The target is immunity protein 50 of a Streptomyces polymorphic toxin system: MKYVEIDEGGAAVSIDPGPYLARLPELAGGLPPGARAFATDPRHYEFGGRRCVKDLRPLDMRRTAPADIEIRFGHNCFKHDEDLIVRYSGVSRFQTDILGSCDLTSLGEVILDEILPHPDGCTHELACRPGTLVVACTDLVAQWVPATDDDDRP

The starting design was a 65-residue minibinder: GDKEIEEGNVSVLYIADIYEPYLIVIFDSPSPMTEADEDLFERMLDEAFRNAKAMVERLERLRAQ

Modelled complex:
Amino acid sequence: MKYVEIDEGGAAVSIDPGPYLARLPELAGGLPPGARAFATDPRHYEFGGRRCVKDLRPLDMRRTAPADIEIRFGHNCFKHDEDLIVRYSGVSRFQTDILGSCDLTSLGEVILDEILPHPDGCTHELACRPGTLVVACTDLVAQWVPATDDDDRP
Amino acid sequence: GDKEIEEGNVSVLYIADIYEPYLIVIFDSPSPMTEADEDLFERMLDEAFRNAKAMVERLERLRAQ
Repeated sequence: MKYVEIDEGGAAVSIDPGPYLARLPELAGGLPPGARAFATDPRHYEFGGRRCVKDLRPLDMRRTAPADIEIRFGHNCFKHDEDLIVRYSGVSRFQTDILGSCDLTSLGEVILDEILPHPDGCTHELACRPGTLVVACTDLVAQWVPATDDDDRP
Repeated sequence: GDKEIEEGNVSVLYIADIYEPYLIVIFDSPSPMTEADEDLFERMLDEAFRNAKAMVERLERLRAQ
């Protein structure tokens, strides 16, 4: 992460999107349209909000239109009412490290993400607990959709 | 032990920890994925998850001994 602060050195993980949000007005001009809309949505980092990226759970990945990858992020039932689908187009880098190695759910819950300008597109970096995901793409489009049945509720 | 598989623009690294193995998957190219790149990536990713799952199941059987 370039601006988003995640401090795991203490007894608890400390997170701060503040430095990123302070730069976002300048960064947004360099973002492609879909990435810009998603990054600048005021709900994106609203920790108590129903459309905040924090605490979503990567569920699966599938190929859609040619050169497109779609990731579904499942809702966390104590917070979200919807799932998030992110479609990445023109993917030039896809990198993940996954503990447990069974499927995409082994990434764990999203801590925070960061969307940055990149030559001919953008990058999307997700820090999860415990895995990570980085995508470089021409653009991305994020869409909140009706939640699937939630079997994570206590 | 550790194992690395590389084909075209896709690399898969398996790190064998006796308690918690993990997987690193990388697609990287100066250009966006072609249709052939997507076919390869999908196949290698599916195989990587299958191999990792088999490794976890083997470790679980050993721990039950």

The site centred on a strand of the target running from Ser92 to Leu99. The binder laid its third strand alongside it, pairing backbone to backbone. The binder's first helix covered the neighbouring surface, from target Met61, Arg63 and Ile69 across to Ile98 and the loop spanning Gly100 to Asp103.

Nothing was measured in a lab: every structure and every outcome here was computed. Each design made one replacement in the best binder so far, the incumbent.

The first design put leucine in place of Lys53, a helix residue that only grazed target Ser101. The predicted verdict: probably a far worse binder. The variant could not be placed on the target with confidence. Trading a charge for a greasy side chain may have unsettled the binder itself, but so faint a contact did not explain the loss.

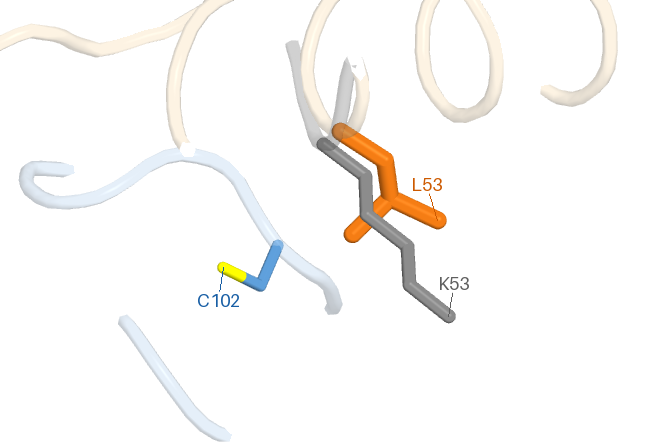
Leucine (orange) in place of Lys53 (gray), laid onto the earlier pose, with target Cys102 (blue). The close-ups each come from a single predicted structure, whose polar contacts are dashed; a bond that most other predictions lack is treated as absent in the text.

Next came tyrosine in place of Phe27, a strand residue that rested against target Ser92 and shared a backbone hydrogen bond with Phe94. With this replacement, the prediction ran, binding would probably be compromised. No reliable bound arrangement emerged. Tyrosine adds only a hydroxyl, so the ring's surroundings may have lacked the room or the polar partner for one.

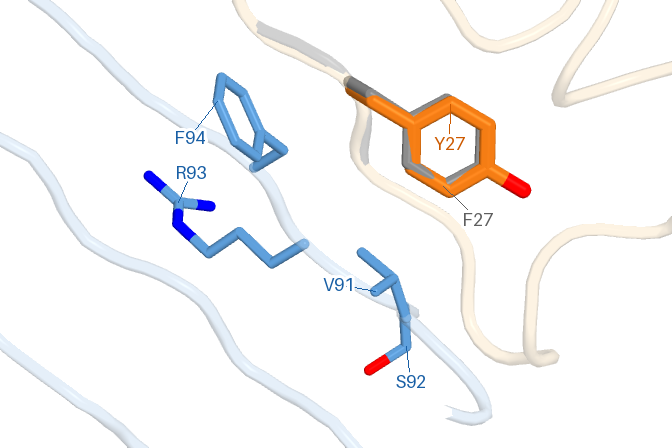
Tyrosine in place of Phe27, beside target residues Val91 to Phe94.

On the same strand, Tyr22 leaned on target Leu99, and glutamine was tried in its place. Predicted affinity stood far below that of the incumbent, and the binder's position became uncertain. A flexible, neutral amide was plausibly a poor substitute for a broad ring against the hydrophobic side chain of leucine.

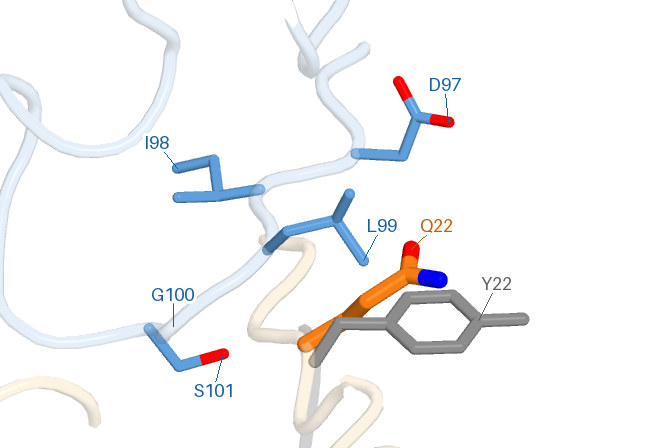
Glutamine in place of Tyr22, laid onto the earlier pose, with target residues Asp97 to Ser101.

Another design put tyrosine in place of Phe49, where the helix met target Ile98, Cys102 and Asp103. In the model, this appeared to leave the binder far better at binding the target, and it became the incumbent. The new ring kept the same neighbours. Elsewhere, binder Tyr22 gained a hydrogen bond to target Asp97 and binder Val25 reached target Ile98, while binder Pro21 lost its backbone bond to target Gly100. A hydroxyl may suit the partly polar loop, though no new hydrogen bond from Tyr49 appeared to account for the gain.

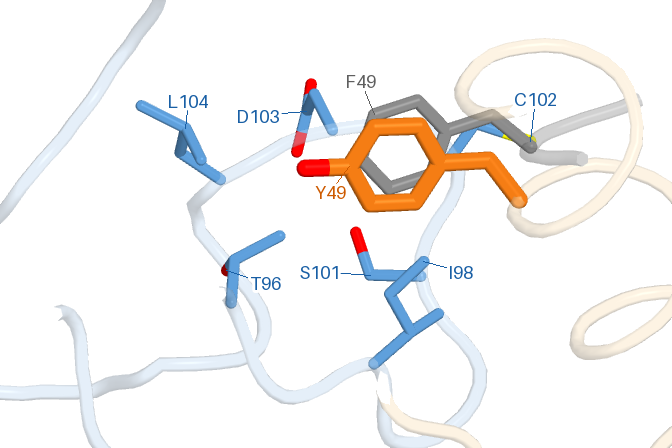
Tyrosine in place of Phe49, with target Ile98, Cys102, Asp103 and Leu104.

One helical turn away, isoleucine went in place of Leu45, which touched target Met61. Grafting it onto the incumbent greatly loosened the predicted grip, leaving no trustworthy picture of the complex. The two side chains are the same size, but isoleucine branches next to the backbone, which may have suited both the helix and the fit against the target's methionine less well.

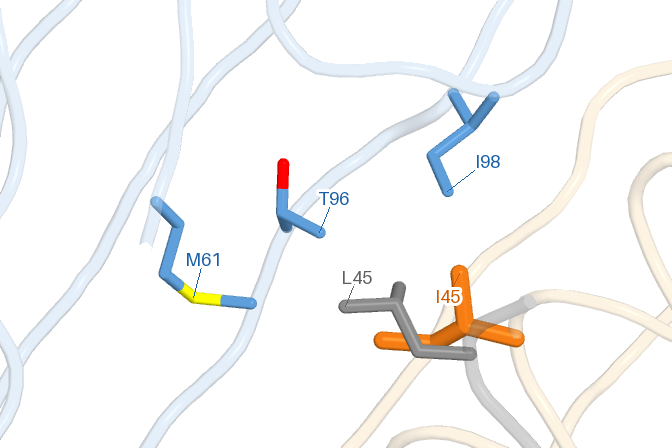
Isoleucine in place of Leu45, with target Met61, Thr96 and Ile98.

Methionine was then tried in place of Phe41, a helix residue nestled against target Met61 and Phe94. The computed call: probably a much worse binder. The model could not settle on how the proteins met. Methionine is hydrophobic too, so this patch seemed to need something more, perhaps the flat, rigid face of an aromatic ring.

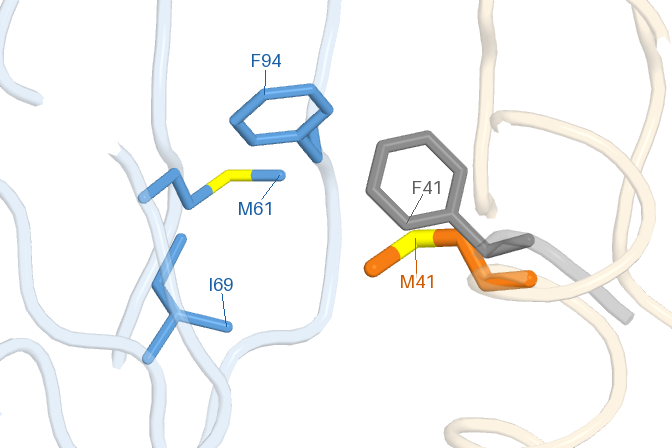
Methionine in place of Phe41, with target Met61, Ile69 and Phe94.

The following design had glycine in place of Ala48, a helix residue just within reach of target Ile98. Were this replacement made, binding would be expected to suffer badly. Gly48 held no lasting contact with the target, and binder Ile24 and Val25 slipped off target Gln95 and Ile98, respectively. Glycine tends to destabilize helices, so the lost methyl group may have mattered mainly to the binder's own shape.

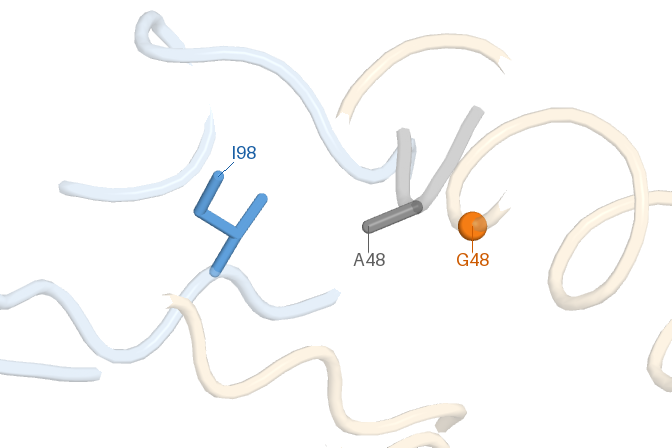
Glycine in place of Ala48, with target Ile98.

Back on the strand, arginine went in place of Tyr22, which by now lay against target Asp97 and Leu99 and hydrogen-bonded to the former. Modelled affinity stood above that of the incumbent, and the replacement was carried forward. Arg22 formed a salt bridge with target Asp97 while still touching Leu99, and the backbone bond between binder Pro21 and target Gly100 returned. Arginine probably served both neighbours, with a long hydrocarbon stem for the leucine and a positive tip for the aspartate. Glutamine had offered less reach and no charge.

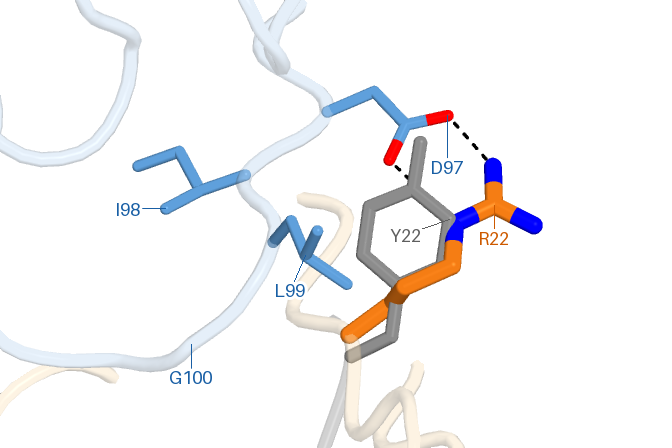
Arginine in place of Tyr22, with target Asp97, Ile98, Leu99 and Gly100.

Threonine was tried in place of Val56, a helix residue sitting against target Gly100. In the model, the binder appeared no better or worse at binding, so the incumbent stayed. Thr56 made the same contact, while binder Arg22 left target Leu99 and gained a hydrogen bond to the backbone of target Pro130. Threonine has nearly the shape of valine, which was apparently enough here.

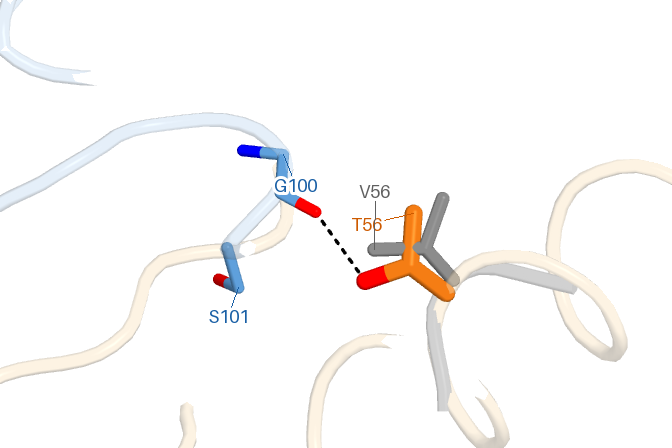
Threonine in place of Val56, with target Gly100 and Ser101.

In the middle of the paired strand, glutamine went in place of Val25, whose backbone was hydrogen-bonded to that of target Thr96. Adding this to the incumbent sharply weakened its computed hold, and no dependable complex was found. Glutamine can make the same backbone bond, but valine's branched side chain favors a strand, so the replacement may have disturbed the geometry or packing behind that bond.

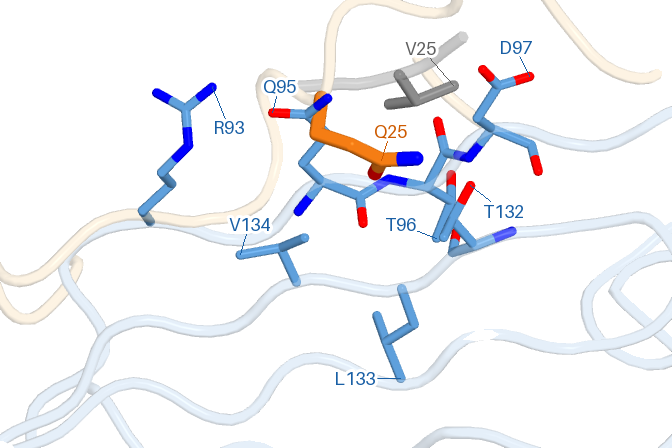
Glutamine in place of Val25, laid onto the earlier pose, with target Gln95, Thr96 and Asp97.

The next design put alanine in place of Glu38. This helix glutamate touched target Arg63, Pro66 and Ala67, made a salt bridge with that arginine, and hydrogen-bonded to the target backbone at Ala67 and Asp68. The predicted verdict: probably a better binder, and the new incumbent. Ala38 still lay against target Arg63 and Pro66, and its backbone took a hydrogen bond from the arginine, though binder Met33 lost its packing against target Ile69 and Val91. The contacts alone did not explain the gain. Perhaps the glutamate's bonds never repaid the cost of pulling its charge out of water, whereas a small, helix-friendly alanine fitted cheaply.

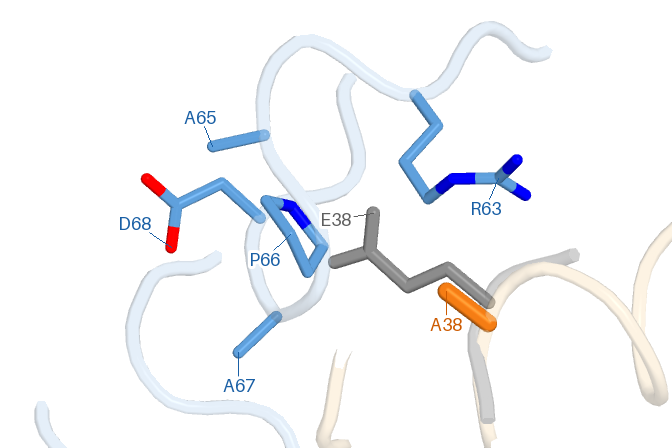
Alanine in place of Glu38, with target Arg63, Pro66, Ala67 and Asp68.

Threonine then went in place of Ile24, a strand residue resting on target Asp97. If this replacement were made, the model suggested, binding would probably be little affected, and it was not kept. Thr24 preserved the contact and added a hydrogen bond to the same aspartate. That bond may simply have replaced ones to water, while both side chains have the branching that strands like.

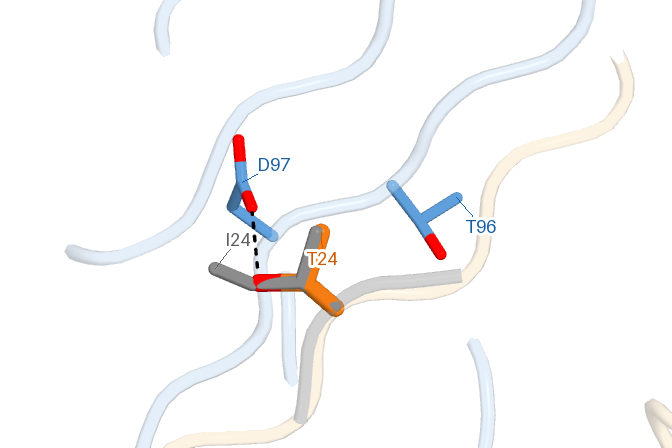
Threonine in place of Ile24, with target Thr96 and Asp97.

Leucine was tried in place of Asp39, a helix residue that had begun in a salt bridge with target Arg63 but now only brushed it. Predicted affinity stood level with that of the incumbent, which was retained. Leu39 found no consistent partner on the target, suggesting that the aspartate had been contributing little by this stage.

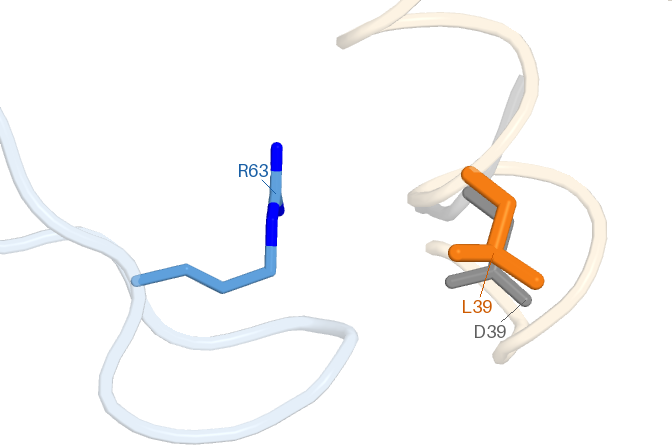
Leucine in place of Asp39, with target Arg63.

Near the end of the binder's strand, methionine went in place of Ser29, which paired through its backbone with target Ser92. In the model, this appeared to leave the binder far worse at binding. It had no convincing placement from which to read contacts. The much longer side chain may have crowded the spot where the strand gives way to a loop.

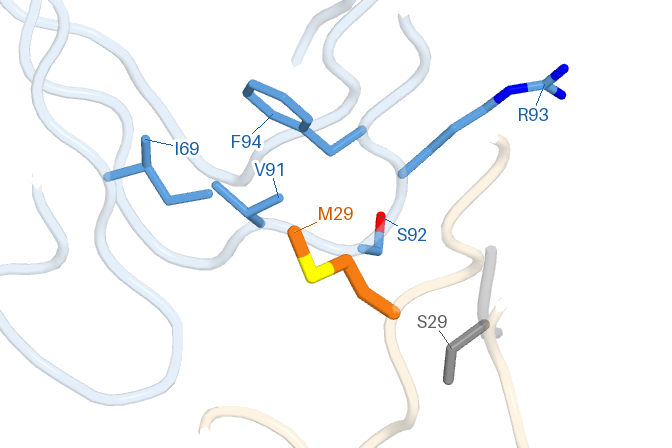
Methionine in place of Ser29, laid onto the earlier pose, with target Ile69, Val91, Ser92 and Phe94.

Another design put isoleucine in place of Asp39, still in glancing contact with target Arg63. Grafting it onto the incumbent left the predicted grip essentially unchanged, and it was set aside. Ile39 made no persistent contact with the target. The same side chain had been costly at binder position 45, so its effect probably depended on local packing as well as on the helix.

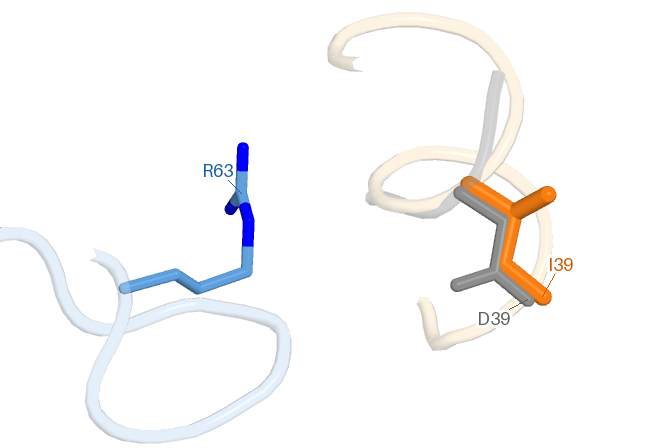
Isoleucine in place of Asp39, with target Arg63.

Glutamate in place of Asp39 kept the negative charge near target Arg63 and lengthened the side chain by one carbon. The computed call: probably a neutral change, so the aspartate remained. Even with the extra reach, Glu39 did not steadily engage the target. This position seemed indifferent to whether it carried an acid or a hydrocarbon.

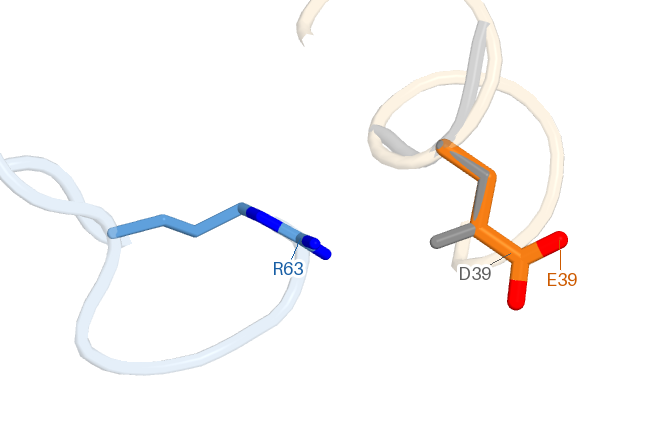
Glutamate in place of Asp39, with target Arg63.

A turn along the helix, glutamine went in place of Glu42, which lay against target Arg63 and formed a salt bridge with it. With this replacement, binding would be expected to stay about the same, and the incumbent held. Gln42 lost the salt bridge and only skimmed the arginine. The charge pair was apparently worth little, as is common where water competes for both partners.

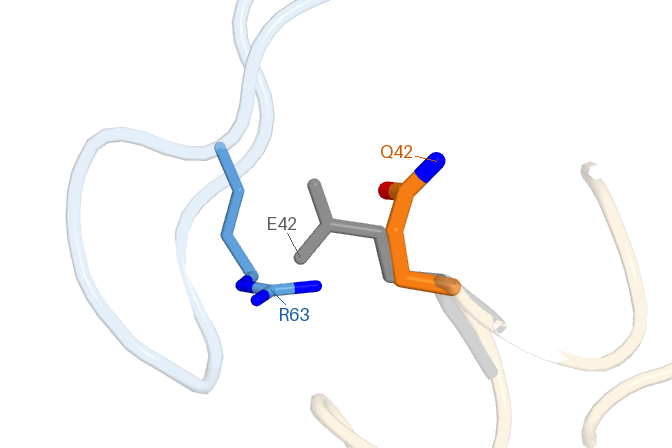
Glutamine in place of Glu42, with target Arg63.

Tyrosine was tried in place of Ala52, a helix residue touching target Cys102. Modelled affinity stood level with that of the incumbent, so the alanine stayed. Tyr52 rested on target Gly100 and Cys102 and hydrogen-bonded to the glycine's backbone. However, binder Pro21 lost its own bond to that glycine, and binder Glu20 left target Leu99. The gains and losses may have cancelled.

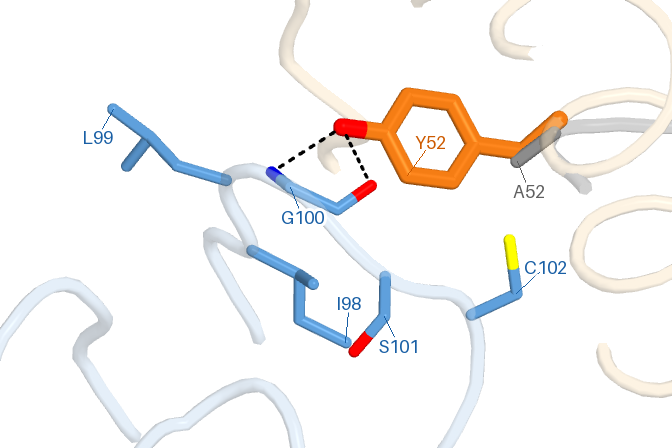
Tyrosine in place of Ala52, with target residues Ile98 to Cys102.

The best design of the series carried tyrosine in place of Phe49, arginine in place of Tyr22 and alanine in place of Glu38. It had a confidently modelled interface and was predicted to bind far better than the start.

Its sequence was: GDKEIEEGNVSVLYIADIYEPRLIVIFDSPSPMTEADADLFERMLDEAYRNAKAMVERLERLRAQ

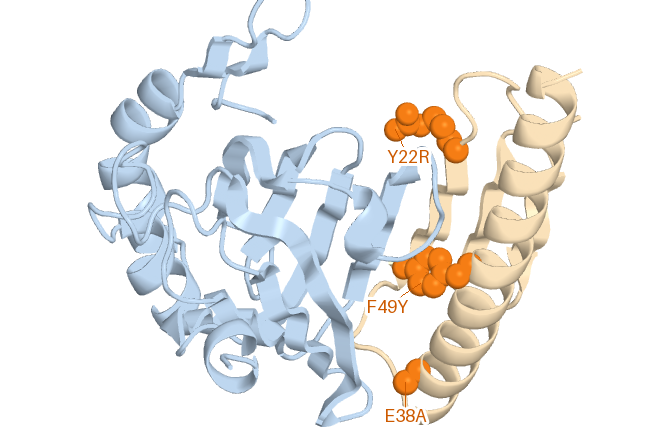
The whole final complex, with the target pale blue, the binder pale orange and the side chains that differ from the start as orange spheres.

Against this target, the predictions favored a binder strand paired with the target's through the backbones of binder positions 23, 25, 27 and 29. Along it they preferred valine at 25, phenylalanine at 27 and a small serine at 29, with a long, positive arginine at 22 to span target Asp97 and Leu99. On the binder's helix they favored alanine at 38 beside target Arg63 and Pro66, an aromatic ring at 41 against target Phe94, leucine at 45 and, above all, tyrosine at 49 against target Cys102 and Asp103.

Binder positions 24, 39, 42, 52 and 56 tolerated what was tried, and an extra hydrogen bond or salt bridge was no guarantee of better predicted binding. The predictions argued against glutamine at binder position 22 or 25, tyrosine at 27, methionine at 29 or 41 and isoleucine at 45. They also disfavored glycine at 48 and leucine at 53, even though the original residues there hardly met the target.